Shaping a minibinder against ribosomal protein uS8c

The surface this binder covers is an exposed strand edge and a neighboring hydrophobic patch, bordered by positively charged side chains. It belongs to small ribosomal subunit protein uS8c from the fern Adiantum capillus-veneris. All structures here, and every shift in binding, are computed predictions that no measurement has confirmed.

Target sequence: MNNDAISTTVTSIRNANTKRKAMTRIPVTKMTRGIVQILLEEGFLKSVTEHTEGGKIFMDVKLRYFGKEKKPYVATIRYISKPGLRIYCDHIRIPKILGGMGIAILSTSYGLITDREARRRKTGGEILCHIW

Starting minibinder, 76 residues: QDYRVFIKSVDIDGNNASVVINLLNVNTGKIERYHLKFQFDKDGKEALKIEADDYEDPDIQKIVQTIAELISLSMQ

Computed backbone of the complex, before any changes:
């Protein structure tokens, strides 16, 4: 469930970045909206617009690039938890495990939050992916 | 089979990492504790040496390599 939403979002962004597209469209679910909102707030995305087509809600996600050579802002997205293999940590271990560059997205009792927010709230959870 | 990994300790010293996990097999309910040791390259991108019990087991390999990727991210 969580990996499906992350996979959908990550694959769409990665494919669009590879093709240097200005935007990509991601179906809205509670999970995909949460992931996209985090990416927008952390500065990885230029903008997000929601709209409805055929009774389904979509997000048009505008991608961010550097300079005339259009180097993607999202350099790497790595899945941590995978189908059949869920990785959990508590808040005490987050600084040692997730203290590198970029952000980690965790699934917690507060919903999808970043490693920084998880430390602030003193909550652990499932480590979903790492983005830098 | 379905597993849940609970990270119990992490000790990173230079390019070396020692990790203790509890590994829950969701299908059997069995919980085992694993002590993992990694030696990474100078950039922290690749595990050059891995020490783990039962590493010949494909399931354990997948688990240990996932932990290696997570630790690698913390080193970059």
């Amino acid at each position: 469930m969580n990996n499906d939403a992350i996979s959908t979002t990550v694959t769409s962004i990665r494919n669009a970045n590879t093709k240097r597209k200005a935007m990509t469209r991601i179906p809205v679910t509670k999970m995909t909206r949460g992931i996209v909102q985090i990416l927008l707030e952390e500065g990885f995305l230029k903008s997000v617009t929601e709209h409805t087509e055929g009774g389904k809600i979509f997000m048009d996600v505008k991608l961010r690039y550097f300079g005339k050579e259009k180097k993607p802002y999202v350099a790497t997205i790595r899945y941590i938890s995978k189908p059949g293999l869920r990785i959990y940590c508590d808040h005490i271990r987050i600084p040692k495990i997730l203290g590198g560059m970029g952000i980690a997205i965790l699934s917690t009792s507060y919903g999808l939050i970043t490693d920084r927010e998880a430390r602030r709230r003193k909550t652990g959870g499932e480590i979903l992916c790492h983005i830098w | 089979q379905d597993y849940r990994v609970f990270i119990k300790s992490v000790d990173i010293d230079g390019n070396n990492a020692s990790v203790v996990i509890n590994l829950l097999n969701v299908n059997t309910g069995k919980i085992e504790r694993y002590h993992l040791k990694f030696q990474f390259d100078k950039d922290g991108k690749e595990a050059l040496k891995i020490e783990a019990d039962d590493y010949e087991d494909p399931d354990i390999q997948k688990i240990v390599q996932t932990i290696a990727e997570l630790i690698s991210l913390s080193m970059q």

The binder's first strand pairs with the target, with Tyr3, Val5 and Ile7 making backbone hydrogen bonds to target Gly84, Arg86 and Tyr88. From the binder's helix, Ile63, Thr66 and Leu70 cover target Ile80, Leu85, Ile87 and Ile127. In the following loop, Leu73 rests against target Arg78, His130 and Trp132. Each step makes substitutions in the running best, initially this binder, and is compared with it.

Step 1 changes Val5 to Arg, Ile7 to Phe and Leu73 to Asp, and predicted binding is greatly reduced. Both original strand residues lie against target Ile87. The variant cannot be placed reliably, so crowding and buried charge are only plausible explanations.

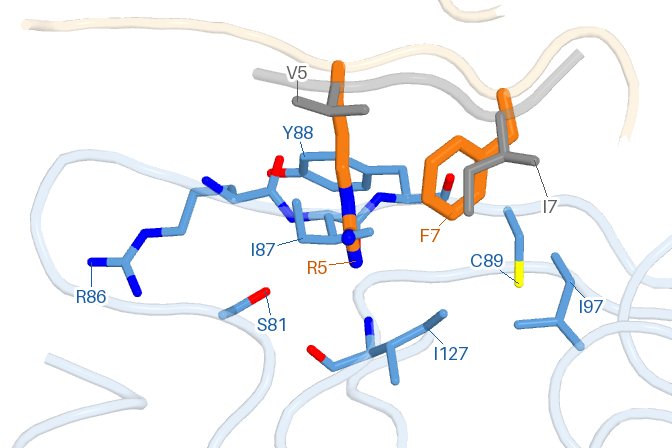
Val5 to Arg and Ile7 to Phe, overlaid on the earlier pose near target Ile87, with old side chains gray, new ones orange and target residues blue. In every panel, a dashed line is a polar contact in that particular model; the text goes by what most predictions agree on, which may be fewer bonds.

Step 2, Lys8 to Trp with Leu73 to Glu, ranks worse. Strand position 8 keeps its backbone hydrogen bond to target Arg93. Glu73 gains a salt bridge to target Arg78 and hydrogen bonds to Leu98 and His130, but these may not repay the cost of replacing a hydrophobic side chain with a charge.

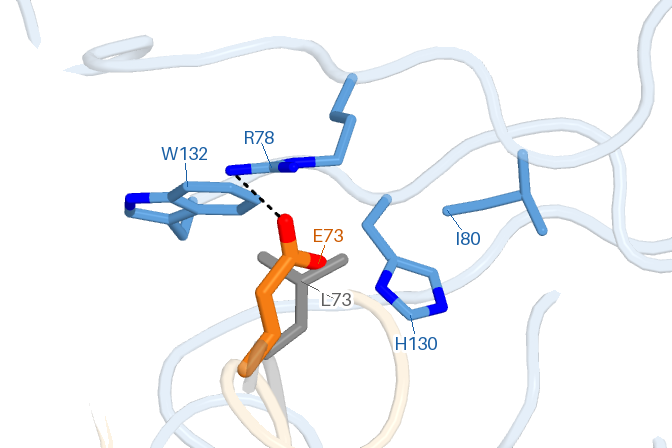
Leu73 to Glu beside target Arg78, His130 and Trp132.

With Tyr3 to Glu, Phe6 to Ile and Ser74 to Tyr, step 3 ranks far worse. Tyr74 reaches target Pro95 and its neighbors from the loop, but position 3 loses its backbone pairing and position 6 leaves target Tyr88 for Asp90. The loosened strand probably outweighs the new packing.

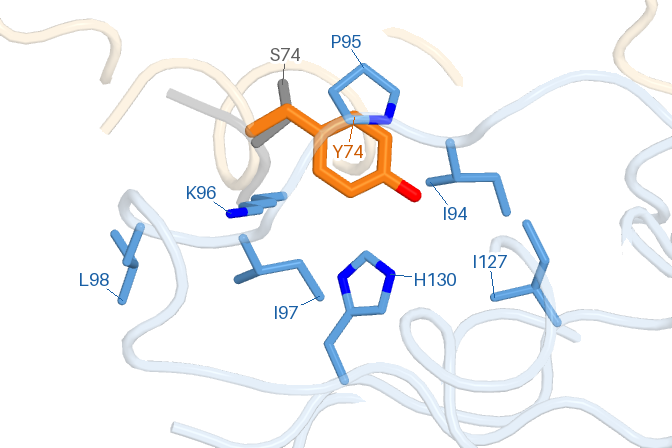
Ser74 to Tyr near target Ile94, Pro95, Ile97 and His130.

Step 4 combines Ile12 to Glu, Lys62 to Tyr and Leu70 to Lys, and is predicted to bind much more weakly. Glu12 hardly reaches the target, while Tyr62 hydrogen bonds to target Lys82. Lys70 keeps target Ile80 but loses Ile127, and its charge likely suits this oily patch poorly.

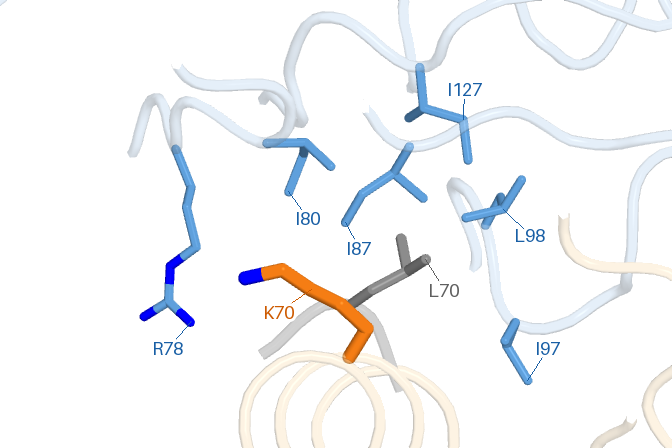
Leu70 to Lys among target Ile80, Ile87 and Ile127.

Val5 to Ile and Glu69 to Val reduce predicted binding in step 5. Ile5 preserves the strand pairing and adds contact with target Leu85, whereas helix position 69 gives up its hold on target Arg78. Either the extra bulk or losing an acid beside that arginine could be responsible.

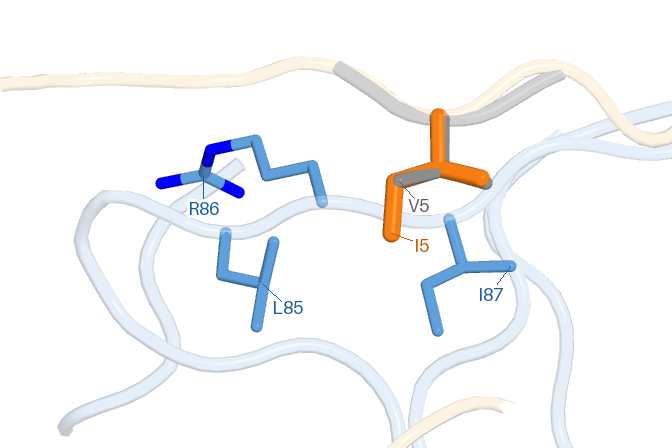
Val5 to Ile beside target Leu85, Arg86 and Ile87.

Step 6 makes Val5 to Ala, Thr28 to Ser and Leu70 to Val. Predicted binding improves, and all three enter the running best. Ala5 keeps its backbone bonds without packing against target Ile87, Val70 retains target Ile80 but not Ile127, and loop residue Ser28 makes no lasting contact. Target Lys82 gains a hydrogen bond with binder Thr66 and a salt bridge with Glu69, so smaller side chains may let the helix settle differently.

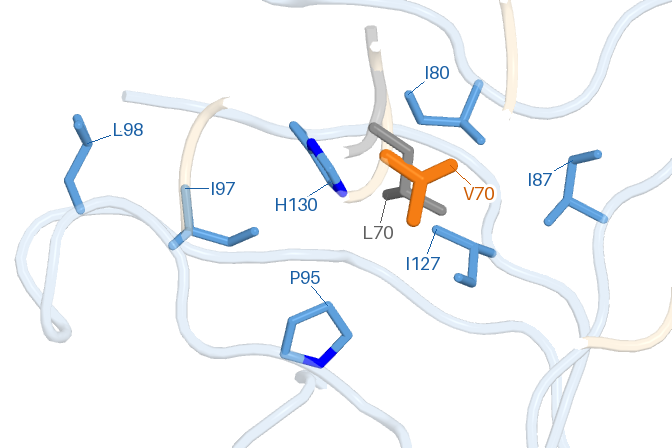
Leu70 to Val facing target Ile80, Pro95 and Ile127.

Lys62 to Glu, alone in step 7, leaves predicted binding about unchanged and is not kept. This helix position goes from grazing target Leu85 to forming a salt bridge with Lys82. Binder Thr66 and Glu69 lose their bonds to that same lysine, suggesting an even trade.

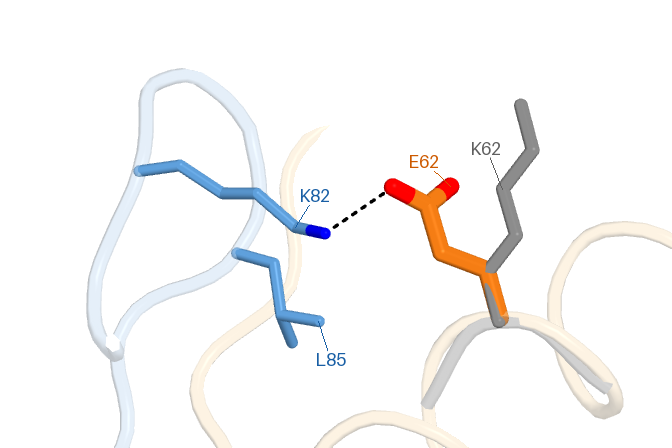
Lys62 to Glu near target Lys82 and Leu85.

Step 8 pairs Phe6 to Leu with Leu73 to Gln and ranks worse. Leu6 still meets target Tyr88 and adds Cys89. Gln73 hydrogen bonds to target His130 but loses the packing against Ile97, Leu98 and Trp132, again hinting that this site prefers a nonpolar partner.

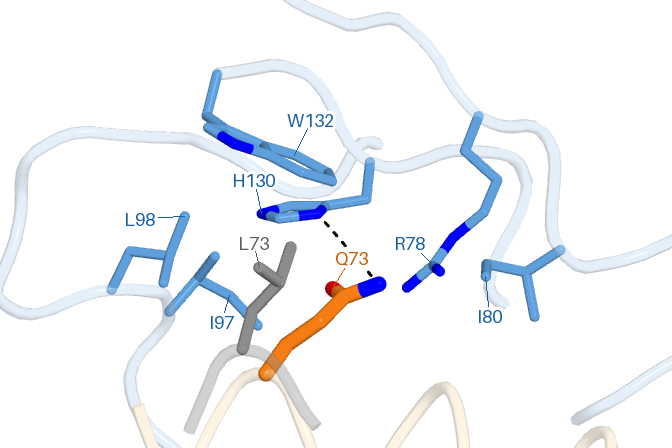
Leu73 to Gln among target Leu98, His130 and Trp132.

In step 9, Arg4 to Tyr, Lys8 to Gln and Thr66 to Phe rank about level with the running best and are set aside. Tyr4 adds contact with target Arg86, and Phe66 spreads onto target Ile80 and Lys82. Polar bonds to target Arg78, Lys82 and Arg93 disappear, perhaps cancelling those gains.

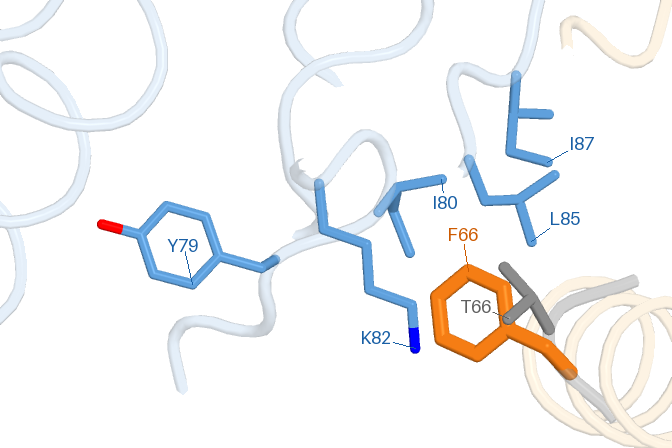
Thr66 to Phe over target Ile80, Lys82, Leu85 and Ile87.

Step 10 tries Leu73 to Val, and predicted binding is essentially unchanged, so leucine stays. Valine keeps the backbone bond to target Leu98 and still touches Ile97, His130 and Trp132. Hydrophobic character seems to matter more here than exact size.

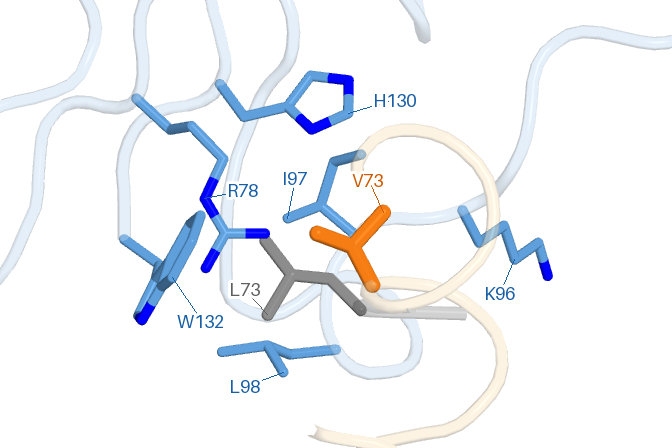
Leu73 to Val beside target Ile97, His130 and Trp132.

Ser9 to Pro and Val70 to Leu, in step 11, give a design predicted to bind more weakly. Leu70 reaches target Ile127 and His130, but the helix loses contacts with target Arg78 and Lys82. The larger residue may displace the helix, though Pro9, which only skims target Arg93, could also distort the strand.

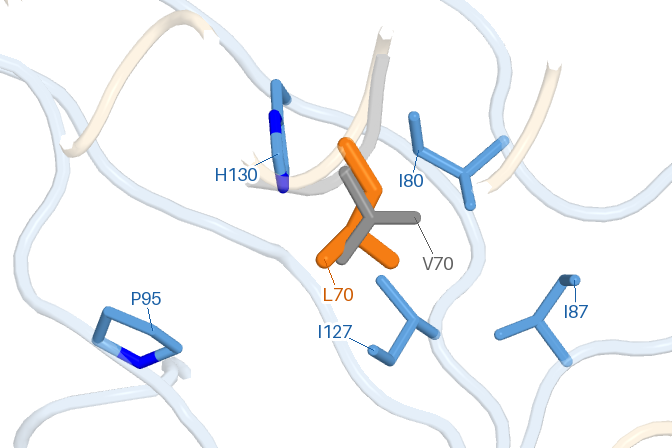
Val70 to Leu near target Ile80, Ile127 and His130.

Step 12 introduces Arg4 to Met, Phe6 to Tyr and Ser9 to Val, and ranks worse. Positions 4 and 6 still contact target Tyr88, but the strand's bonding shifts: target Arg93 trades binder Lys8 for Val10. Binder Thr66 also loses target Lys82 and Ile87, which may contribute.

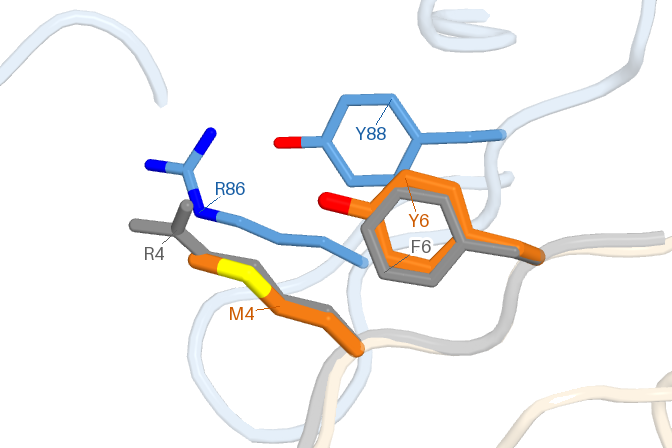
Arg4 to Met and Phe6 to Tyr beside target Arg86 and Tyr88.

Step 13 isolates Phe6 to Tyr, with no appreciable change in predicted binding. Either ring lies against target Tyr88, so the previous loss probably involves the other substitutions. Phe6 remains.

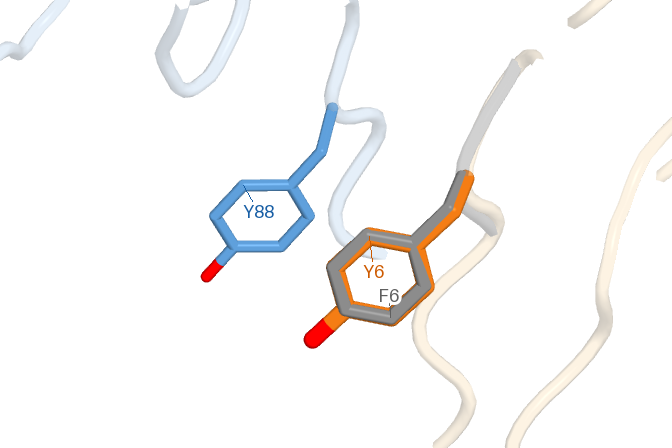
Phe6 to Tyr against target Tyr88.

Lys8 to Thr ranks about the same in step 14 and is not adopted. The hydrogen bond to target Arg93 survives, as makes sense for a bond formed by the binder's backbone.

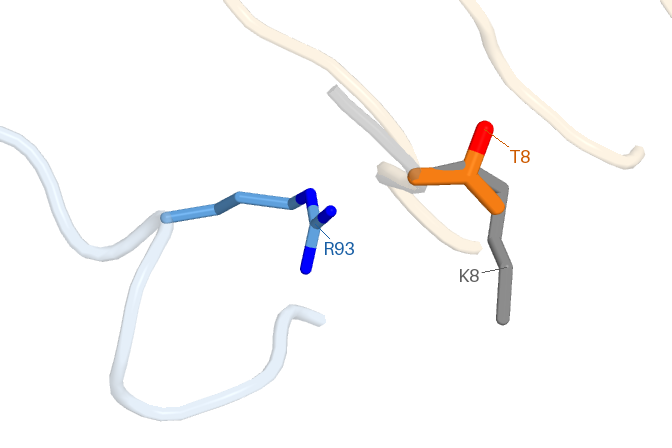
Lys8 to Thr beside target Arg93.

Step 15 changes Met75 to Phe, is predicted to bind more tightly, and becomes the running best. Neither residue at this loop position contacts the target steadily. Elsewhere, binder Arg4 gains target Arg86 and binder Val70 gains target Pro95, while the loop loses contacts with target Lys96, Ile97 and His130. These mixed shifts do not explain the gain.

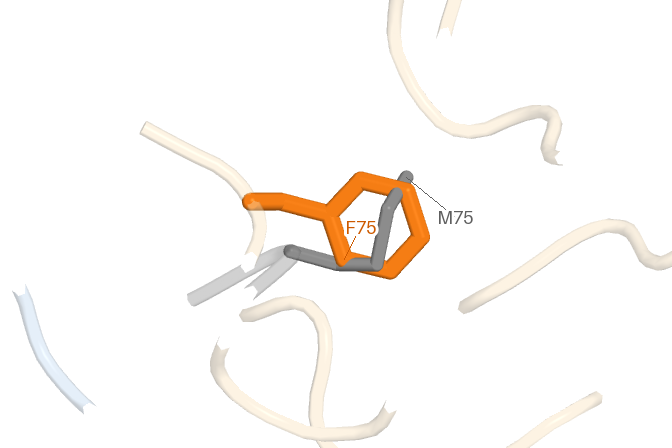
Met75 to Phe, with no target residue close enough to draw.

Ala5 to Tyr, in step 16, sharply reduces predicted binding. Alanine's backbone pairs with target Arg86 and Tyr88, whereas the variant finds no dependable binding position. A large ring probably cannot fit where the strands run so close.

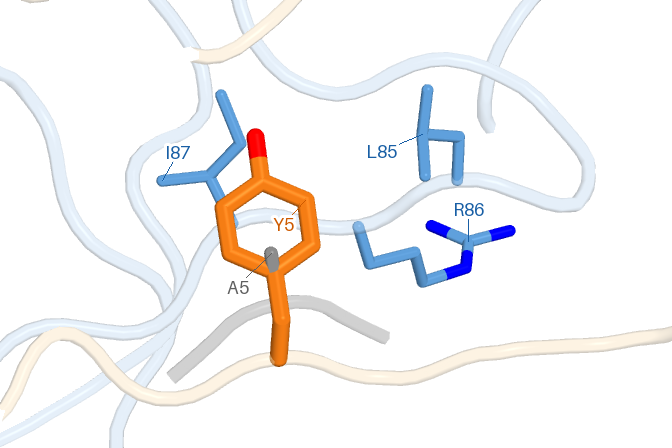
Ala5 to Tyr near target Leu85, Arg86 and Ile87.

Step 17 tries Ala5 to Asp and ranks far worse, again without a reliable model of the complex. Aspartate is fairly small, so the likelier problem is burying its charge beside target Ile87.

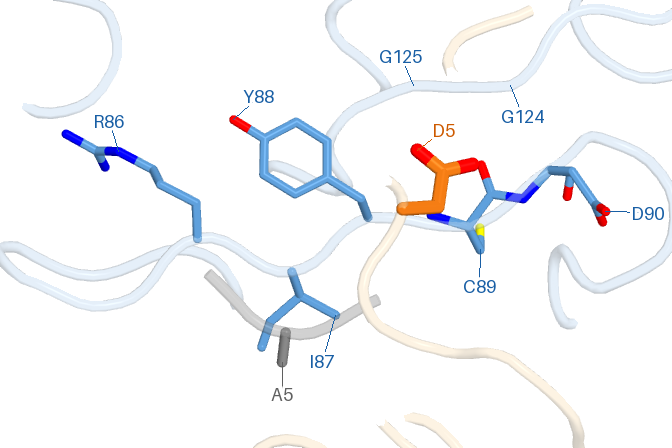
Ala5 to Asp, overlaid on the earlier pose near target Arg86, Ile87 and Tyr88.

Step 18 combines Ile12 to Lys with Lys62 to Glu and ranks better, so both are carried forward. Strand position 12 has no steady target contact before or after, and Glu62 only brushes target Lys82 and Leu85. An acid near that lysine could help, but it made no difference alone in step 7, and the cause remains unclear.

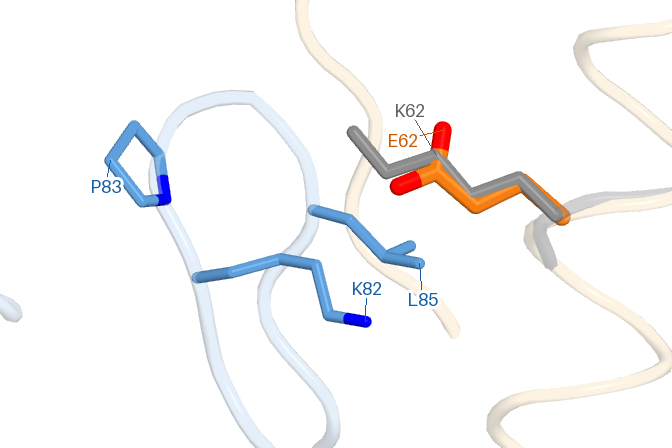
Lys62 to Glu near target Lys82, Pro83 and Leu85.

In step 19, Ile7 to Ser and Lys8 to Glu reduce predicted binding. Both positions keep their backbone hydrogen bonds, but serine touches only target Cys89, where isoleucine also covers Ile87 and Arg93. Lost hydrophobic packing is a likely cause, although Glu8 is not tested separately.

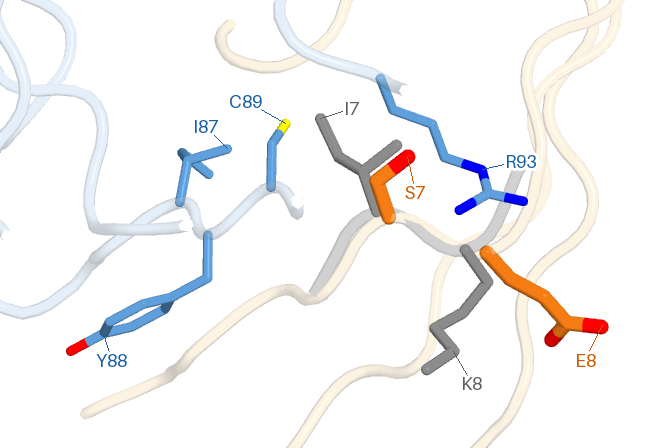
Ile7 to Ser and Lys8 to Glu beside target Ile87, Cys89 and Arg93.

The overall best is the design from step 18, which ranks far better than the start and has a confidently predicted interface. It carries Val5 to Ala, Ile12 to Lys, Thr28 to Ser, Lys62 to Glu, Leu70 to Val and Met75 to Phe.

Final sequence: QDYRAFIKSVDKDGNNASVVINLLNVNSGKIERYHLKFQFDKDGKEALKIEADDYEDPDIQEIVQTIAEVISLSFQ

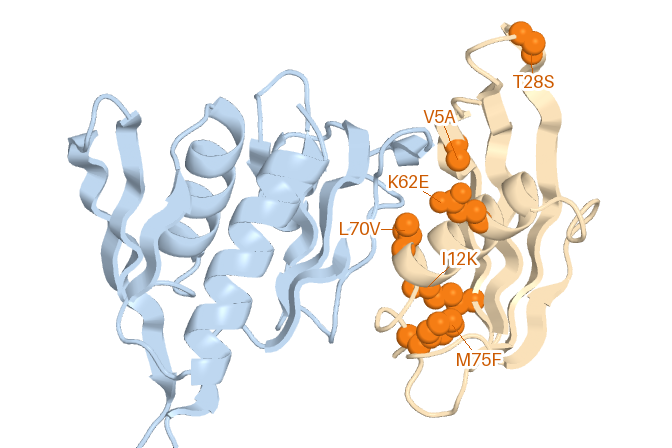
The final complex, with the target pale blue, the binder pale orange and side chains that differ from the start as orange spheres.

Against this target, the predictions favor an intact binder strand across positions 3 to 8, bonded through its backbone to target Gly84, Arg86, Tyr88 and Arg93. The clearest preference is at binder position 5, which needs a small, uncharged side chain such as alanine. Position 6 accepts phenylalanine or tyrosine against target Tyr88, position 7 appears to need a hydrophobic residue over target Ile87, and position 8 tolerates lysine or threonine.

On the helix, binder Ile63, Thr66, Ile67 and Val70 cover the patch around target Ile80, Leu85 and Ile87, with binder Glu69 beside target Arg78. The better designs have a compact nonpolar residue at position 70, though it never changes alone, and either leucine or valine serves at position 73 against target Trp132. The predictions argue against bulk or charge at position 5 and, less directly, against polar residues at 7, 70 and 73, or extra contacts that come at the expense of the strand pairing.